Engineer: Which surface does the binder cover? The target is an MPN domain-containing protein from the PVC group, possibly just one domain of it, and the starting design is a 65-residue minibinder.

Target: MDPHPSYVPECSDTPLTVKELPQEMQPREEFARRGAANVADEVLLAILLRTGVPGKNVTELARELLRRYKGLANLCHAEFEELRNLKIKGLGTVKCMELAAALEISRRALTHQQRHDSRDDACPVREPESVYRLLAPLARGLQQEVFWTVLLNTKNRLIGQPIETTRGLLDTSPVHPREVFAKAVRYSAASVILAHNHPSGDPTPSKEDIDITRRLIEAARILGIRVLDHLIVGKPSPTSPGFVSLRERNLVSFT

Starting binder: QRSAEDILYDYFAENGLIPLFRRLLRVFKSRNGDGPDEESFTSYFELFAYLFGDDDDLLRILRRA

This is the structural model for those sequences.
């Protein structure tokens, strides 16, 4: 295996500053002095990781993480299992959980802010474009297919955030009606909109997408829940809005 | 011998899905009042198992009830 050594841009040529404190305390002192907004990314990570191990202090551990991911922007997409599988000395299960939790909090905060900035968050959902705007940030950069259920009340207003039902290849991790509708029942949804992404960026529906949509509609009918649409999220292009609505394409009957 | 409803309750309880089972029962009872004949009731529970359960084992157990 041939790792790709690369610069971590914030770490190049940074002078040593504090020599009289224990190495684990230097990031905390810098944070206290300068504040969170004014410290380097490696200092933030060092705070989260708290300590290193013999032979690798916490700052070195943070730099290695940033190097492996080529920066914080990429690291923010990391999940627990991915971090664990790096097999980095000093990055044990507890530290991976702590880091994964912090990254998940960051992802949720960003998603929440984007919904509050959207005019459609204050209004009933009326058209597929509104749902696409909600989902596009969640789908950006995903390497796997993810299936979401969007819950709506009787006034077609969102109930909470889109709920992730499954993640991974569809033929090995198919969407099951009980997973979709257990949440819809728990939150008293009147209707749902189904969605998933294609990591390729091509939102063209497959036969499997159509078949699962029909199965979910039948299960929803038994529950008295309406399925309004199924959106497939891809990438926008000069000739494509970046998604397909199965209802608008008349590929499935949603009555 | 246990009823089909009891078998399904235990299955959904073991899988953490009691609210889903209660919604299915509520919809069924609202459509059928005090309950249909035995054959209609059994067929509806088989549909529950087919759509929402682990297909083969649950259906086999229900058919013996």
């Amino acid at each position: 295996m041939d790792p790709h050594p690369s610069y971590v841009p914030e770490c190049s040529d940074t002078p040593l500053t504090v020599k009289e404190l224990p190495q684990e305390m230097q990031p905390r002192e810098e944070f206290a002095r300068r504040g969170a907004a004014n410290v380097a990314d490696e200092v933030l990570l060092a705070i989260l990781l708290r300590t290193g191990v013999p032979g690798k202090n916490v700052t070195e551990l943070a730099r290695e993480l940033l190097r492996r991911y080529k920066g914080l922007a990429n690291l923010c997409h990391a999940e627990f299992e991915e971090l664990r599988n790096l097999k980095i000395k000093g990055l044990g299960t507890v530290k991976c959980m702590e880091l994964a939790a912090a990254l998940e909090i960051s992802r949720r905060a960003l998603t929440h802010q984007q919904r509050h900035d959207s005019r459609d968050d204050a209004c009933p959902v009326r058209e597929p474009e509104s749902v696409y705007r909600l989902l596009a940030p969640l789908a950006r950069g995903l390497q796997q297919e993810v299936f979401w259920t969007v819950l709506l009340n009787t006034k077609n207003r969102l109930i909470g955030q889109p709920i992730e039902t499954t993640r991974g290849l569809l033929d090995t991790s198919p969407v099951h009606p009980r997973e979709v509708f257990a949440k819809a029942v728990r939150y008293s949804a009147a209707s749902v909109i189904l969605a998933h992404n294609h990591p390729s960026g091509d939102p063209t529906p497959s036969k499997e997408d159509i078949d699962i949509t029909r199965r979910l509609i039948e299960a929803a009918r038994i529950l008295g829940i309406r399925v309004l649409d199924h959106l497939i999220v891809g990438k926008p292009s000069p000739t494509s809005p970046g998604f397909v609505s199965l209802r608008e394409r008349n590929l499935v009957s949603f009555t | 011998q246990r009823s089909a409803e009891d078998i399904l309750y235990d299955y959904f309880a073991e899988n953490g899905l009691i609210p889903l089972f209660r919604r299915l029962l509520r919809v069924f009872k609202s459509r059928n009042g005090d309950g249909p004949d035995e054959e209609s009731f059994t067929s509806y529970f088989e549909l529950f198992a087919y759509l929402f359960g682990d297909d083969d084992d649950l259906l086999r157990i229900l058919r013996r009830a």

Analyst: It covers a largely hydrophobic patch on two helical stretches of the target, with Pro177, Arg178, Phe181 and Val185 on one and Ala219, Ile222 and Leu223 on the other. The binder meets it with helices 2 and 3 and the following loop. All structures and outcomes here are computed, not measured by experiment.

Engineer: The first candidate is E14R, in binder helix 1, where Glu14 has no steady target contact. What does it do to predicted binding?

Analyst: It is predicted to enhance binding, and becomes the incumbent, the best design so far. Arg14 makes no steady contact either. The binder's Leu24 gains packing on the target's Ile222, but any link to the mutation is indirect.

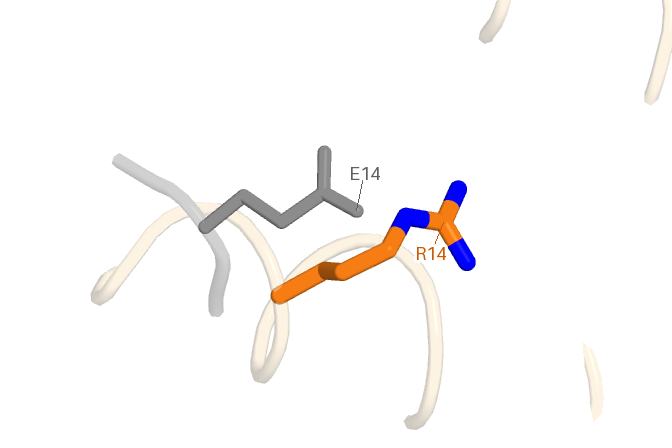
E14R, with no target residue near enough to draw; close-ups show old side chains in gray, new ones in orange and target residues in blue. Each close-up shows one of several predicted models, with close polar atoms joined by dashes; a bond that most other predictions lack is treated as absent in the text.

Engineer: D54A changes a binder loop aspartate with no lasting target contact. How does it stack up against the incumbent?

Analyst: Behind it in predicted binding. Ala54 is also out of contact, so the contacts offer no explanation.

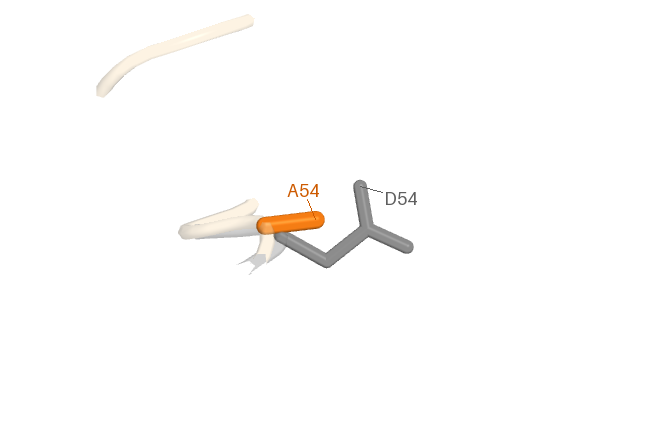
D54A, with no target residue close enough to show.

Engineer: In Y11L/L20F/F52L, the binder's Tyr11 grazes the target's Arg178, Leu20 rests on Leu223, and Phe52 lies against Pro177, Arg178, Phe181, Ala219 and Leu223. Is this expected to be a better binder?

Analyst: No, it is predicted to be far poorer, with no reliable placement on the target. Shrinking the well-connected Phe52 could contribute, but three mutations share the result.

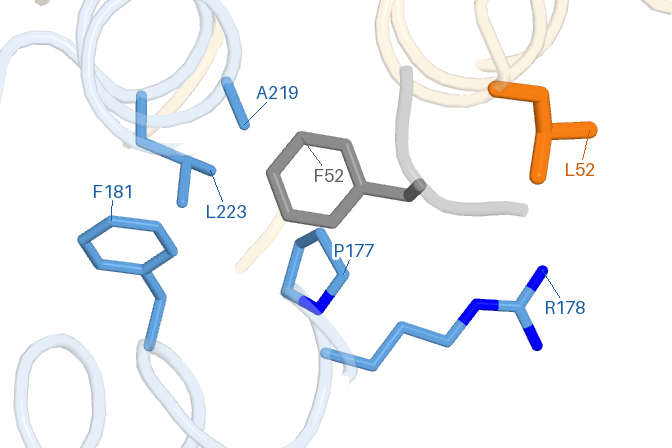
F52L beside target Pro177, Arg178, Phe181, Ala219 and Leu223.

Engineer: Next is R31E/Y44L/L47I. The binder's Arg31 hydrogen-bonds to the target's Arg221 backbone, despite their like charges. Tyr44 and Leu47 contact the target's Ile222, Tyr44 also bonding to its backbone. Is the predicted effect on affinity positive, negative or null?

Analyst: Negative, as computed, and the binding mode becomes uncertain. Glutamate removes the like-charge pairing, but neither it nor leucine has a side chain suited to donating those hydrogen bonds, which may matter more.

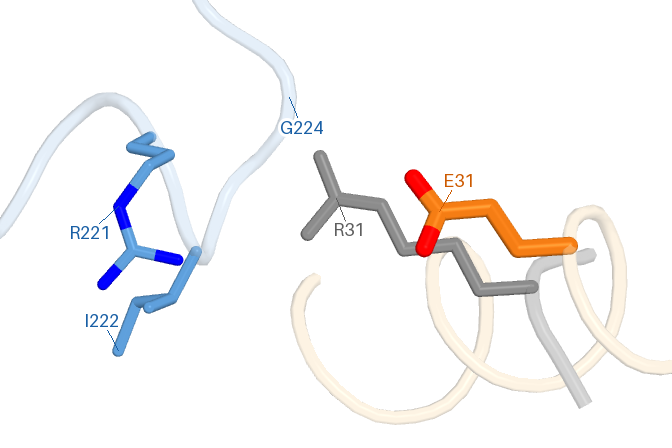
R31E with target Arg221, Ile222 and Gly224.

Engineer: Would L20F alone, replacing the helix 2 leucine that touches the target's Leu223, be expected to raise or lower binding?

Analyst: Lower it sharply, the prediction says, leaving no trustworthy pose. The ring may not fit the interface as currently arranged. This mutation could be enough to account for the earlier Y11L/L20F/F52L result.

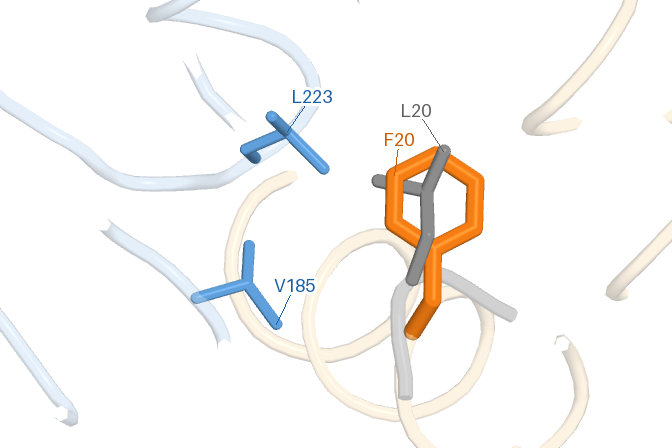
L20F near target Val185 and Leu223.

Engineer: What does L17E/L47R/L51A do? The binder's Leu17 leans on the target's Arg178, Leu47 on Ile222, and Leu51 on Glu218, Ala219 and Ile222.

Analyst: It greatly enhances predicted binding and becomes the incumbent. Glu17 forms a salt bridge with Arg178, Arg47 only brushes Ile222, and Ala51 sits on Ala219. The binder shifts: its Phe48 now meets Arg178, Phe52 hydrogen-bonds to Arg178 through its backbone, Leu20 moves from Leu223 to Val185, and Leu24 leaves Ile222. Charge pairing and the room freed by alanine may both help, though neither is isolated.

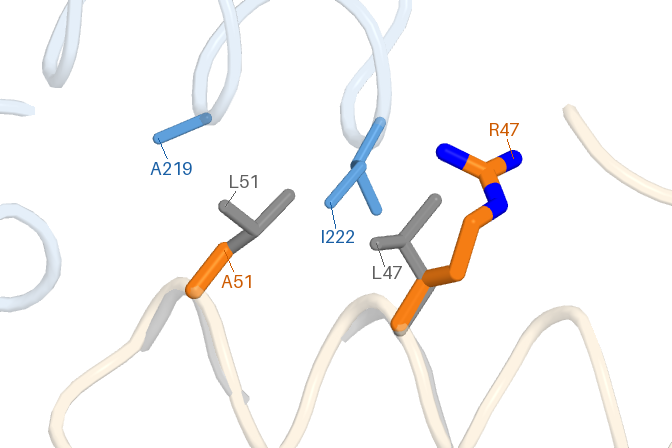
L51A and L47R with target Ala219 and Ile222.

Engineer: How does Y9R/G16D/L20F compare? The binder's Tyr9 hydrogen-bonds to the target's Tyr69 and touches Glu82, Gly16 skims Lys70 and Asn74, and Leu20 now rests on Val185.

Analyst: It comes out ahead in predicted binding and takes over. Arg9 has no steady contact and Asp16 grazes the target's Arg186, while Phe20 spreads across Arg178, Phe181, Ala182, Val185 and Leu223. The binder's Pro19 gains Val185, and Arg23 gains Leu223 and the Ala189 backbone. The shifted pose plausibly makes room for the ring that fared badly before, although its companion mutations may contribute.

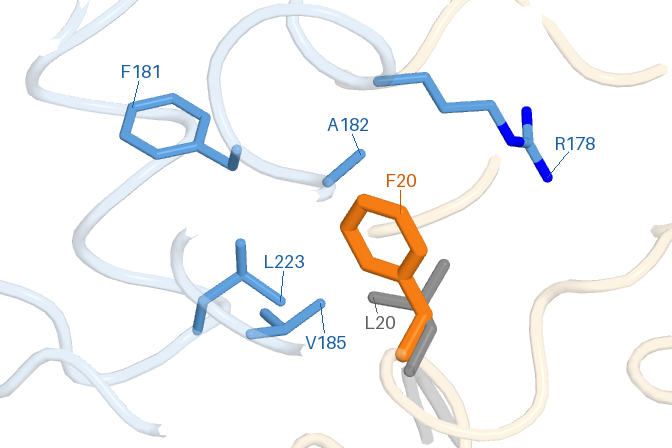
L20F among target Arg178, Phe181, Ala182, Val185 and Leu223.

Engineer: With D16R/E17D/V27A, the binder's Asp16 is just touching the target's Arg186, Glu17 pairs with and lies along Arg178, and Val27 brushes Ile222, Leu223 and Gly224. Is it predicted to be a better binder?

Analyst: No, a much poorer one by prediction. Asp17 keeps the salt bridge but loses the packing, Arg16 has no steady contact, and Ala27 still brushes the same residues. The binder's Pro19, Phe48 and Phe52 each lose a contact. A shorter acid and a positive charge near Arg186 may both unsettle the fit.

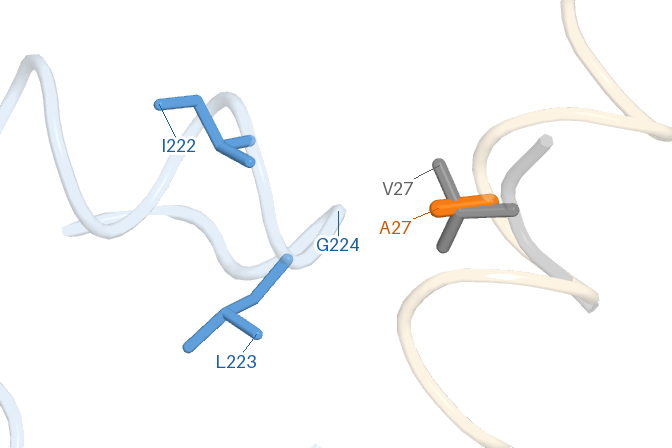
V27A beside target Ile222, Leu223 and Gly224.

Engineer: F20I/L24V/F48H changes the binder's broadly packed Phe20, along with Leu24, which touches the target's Leu223, and Phe48, which touches Arg178, Ile222 and Leu223. Which way does modelled affinity go?

Analyst: The computed effect is strongly negative, with no dependable pose. Smaller or more polar side chains probably leave the surface around Leu223 poorly covered.

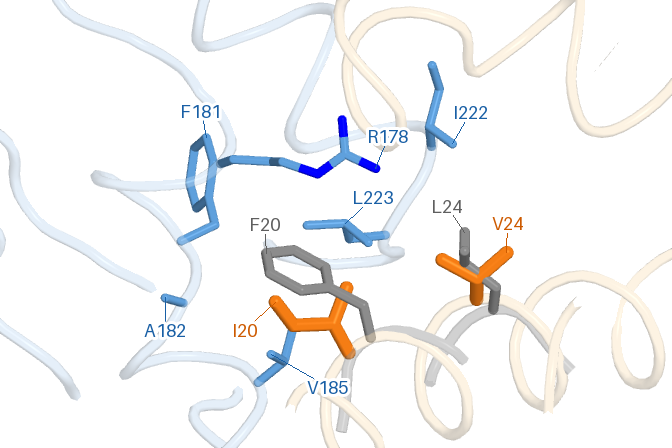
F20I and L24V with target Arg178, Phe181, Ala182, Val185, Ile222 and Leu223.

Engineer: The binder's Arg23 lies against the target's Val185, Leu223 and Ile225, and hydrogen-bonds to the backbones of Ala189, Leu223 and Gly224. Would R23Q be predicted to raise or lower binding?

Analyst: Neither; predicted binding is about the same, and the incumbent stays. Gln23 keeps the Val185 and Leu223 packing and the bond to Leu223. Arginine's extra reach seems dispensable, as does an Ile222 contact that the binder's Phe52 loses.

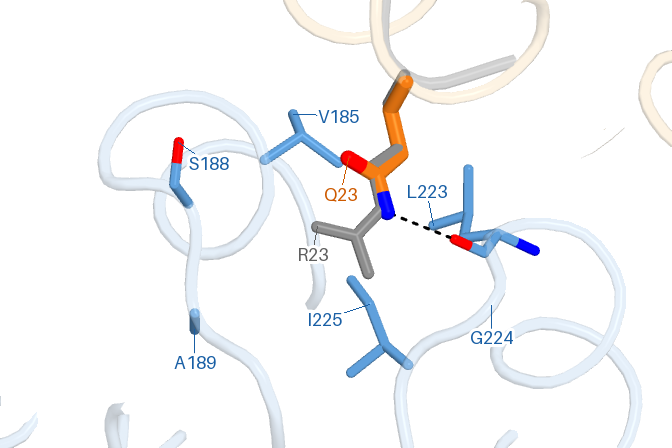
R23Q with target Val185, Ala189, Leu223, Gly224 and Ile225.

Engineer: E17L/R23H/F52V replaces the salt-bridging Glu17, that same Arg23, and Phe52, which spans the target's Pro177, Arg178, Phe181, Ala219, Ile222 and Leu223. What happens to computed binding?

Analyst: It is severely impaired in the model. Leu17 touches Arg178 without a salt bridge, Val52 reaches only Pro177 and Arg178, and the binder's Pro19 and Phe48 lose contacts. His23 keeps what glutamine kept, so the lost charge and ring are the likelier causes.

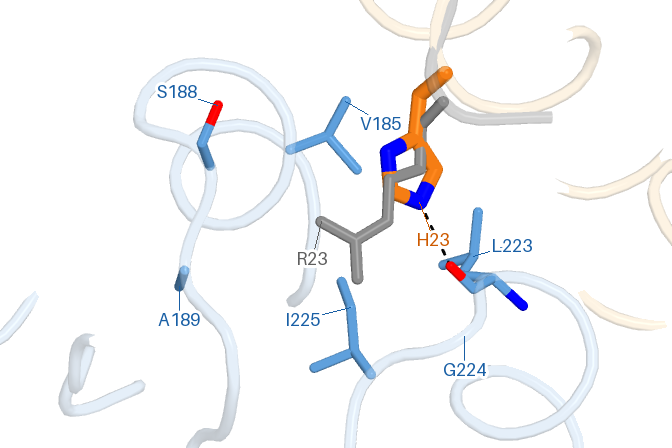
R23H with target Val185, Ala189, Leu223, Gly224 and Ile225.

Engineer: Ile18, in binder helix 2, has no steady target contact. How does I18Y stack up?

Analyst: Roughly level in predicted binding, so it is not kept. Tyr18 reaches the target's Tyr69, Asn74, His77 and Glu82, hydrogen-bonding to the last, while the binder's Ala13 and Arg14 pick up Tyr69 and Lys70. These contacts outside the main patch apparently add little.

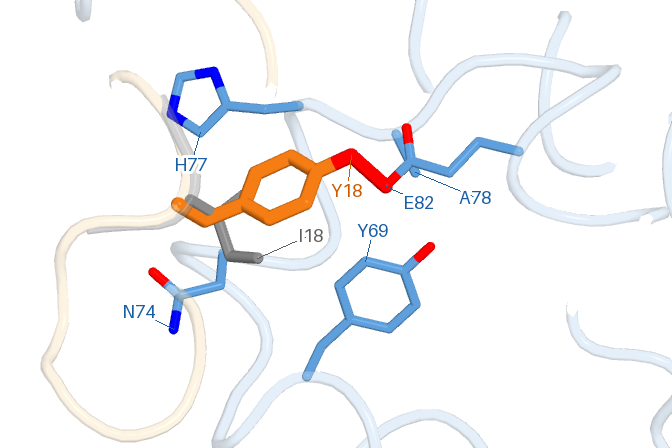
I18Y near target Tyr69, Asn74, His77, Ala78 and Glu82.

Engineer: L24Q changes only the binder leucine resting on the target's Leu223. Is it predicted to bind better?

Analyst: No, it is expected to bind far worse, and its position on the target is unresolved. A polar amide probably suits this hydrophobic spot badly, and might also disturb the binder's own packing.

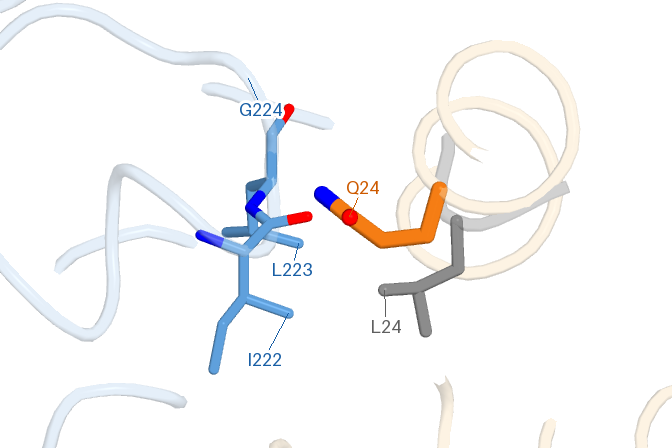
L24Q beside target Ile222, Leu223 and Gly224.

Engineer: R23L/L24N/Y44Q alters Arg23 with its backbone bonds, Leu24 on the target's Leu223, and Tyr44, which touches and hydrogen-bonds to Ile222. What is the expected effect on affinity?

Analyst: Heavily negative in the prediction, with no convincing pose. Asn24 may repeat glutamine's problem, but the binder's Leu23 also forfeits side-chain hydrogen bonding and Gln44 gives up a ring.

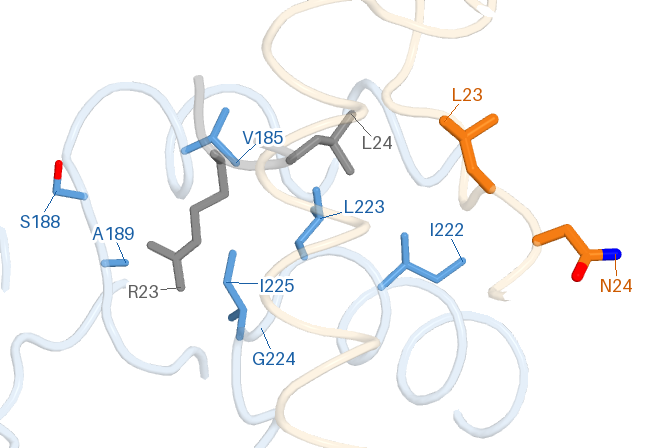
R23L and L24N with target Val185, Ala189, Ile222, Leu223, Gly224 and Ile225.

Engineer: Would Y11S/R23M/L24Q be expected to raise or lower binding? The binder's Tyr11 just reaches the target's Arg178, and Arg23 and Leu24 have the contacts already described.

Analyst: Most likely lower it a great deal, as computed, and again no pose is reliable. L24Q does that alone, so this says little about the other mutations.

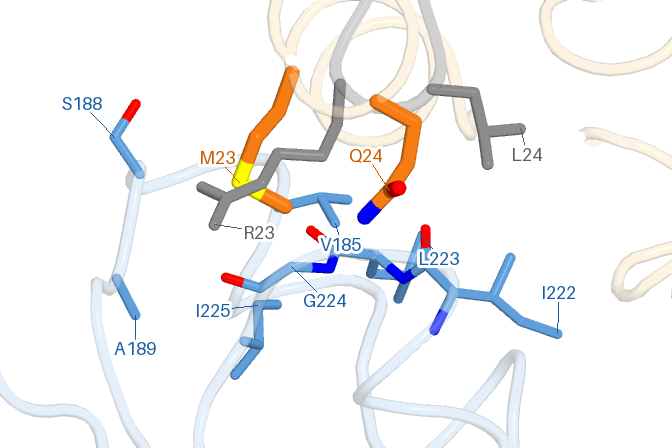
R23M and L24Q with target Val185, Ala189, Ile222, Leu223, Gly224 and Ile225.

Engineer: What does E17Q/F48M/A51E do? The binder's Glu17 pairs with the target's Arg178, Phe48 covers Arg178, Ile222 and Leu223, and Ala51 lightly touches Pro177, Ala219 and Ile222.

Analyst: It badly impairs predicted binding, leaving the placement in doubt. It removes the charge pair and a ring, and puts a larger, charged residue against mostly nonpolar surface. Any of these could be responsible.

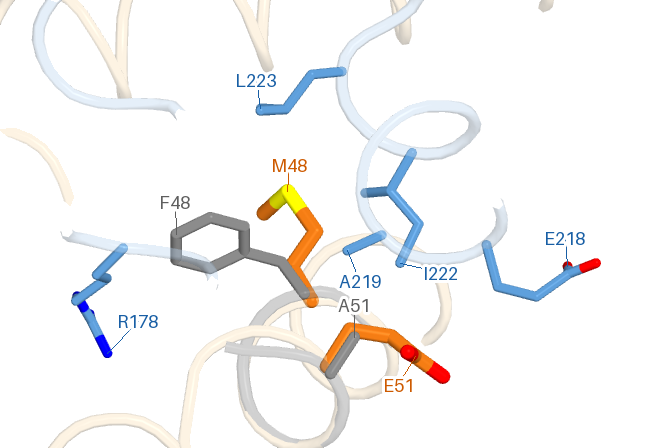
F48M and A51E with target Arg178, Glu218, Ala219, Ile222 and Leu223.

Engineer: In A4L/I18Y/S40R, none of the original residues, in binder helices 1, 2 and 3 respectively, steadily touches the target. How does it compare?

Analyst: It is ahead in predicted binding and becomes the incumbent. None of the new residues makes steady contact, not even Tyr18 this time, so the contacts leave the gain unexplained.

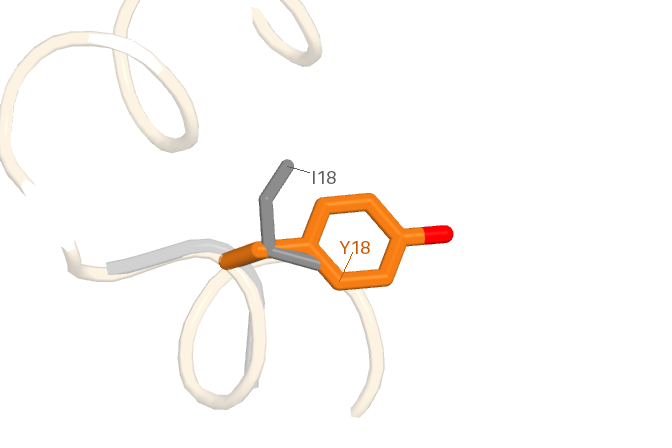
I18Y, with no target residue within drawing range.

Engineer: Which design is best overall, and what does this target want?

Analyst: That last candidate, which carries A4L/Y9R/E14R/G16D/L17E/I18Y/L20F/S40R/L47R/L51A. It has a confidently modelled interface and far better predicted binding than the start.

Final binder: QRSLEDILRDYFARNDEYPFFRRLLRVFKSRNGDGPDEERFTSYFERFAYAFGDDDDLLRILRRA

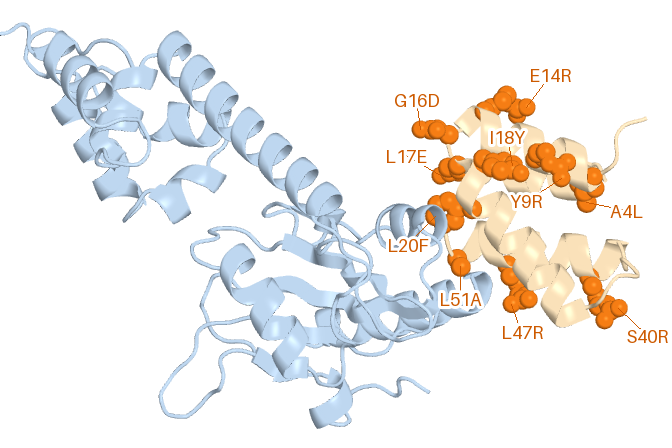
The final complex, with the target pale blue, the binder pale orange and side chains that differ from the start as orange spheres.

Analyst: The predictions favor a hydrophobic center with polar partners at its edge. The binder's Phe20, Phe48 and Phe52 cover the surface from the target's Arg178 to Leu223, and Leu24 adds nonpolar packing on Leu223. Glu17 and, in the final model, Asp55 form salt bridges with Arg178. Binder residues 23, 31 and 44 donate hydrogen bonds to the target's backbone, with arginine or glutamine serving at 23, arginine at 31 and tyrosine at 44. A small residue at 51 accompanies the favored pose.

The predictions argue against glutamine at binder position 24, and against phenylalanine at 20 in the earlier pose. Less directly, since these mutations come in groups, they disfavor shrinking the phenylalanines, shortening or neutralizing Glu17, and placing an acid at 51.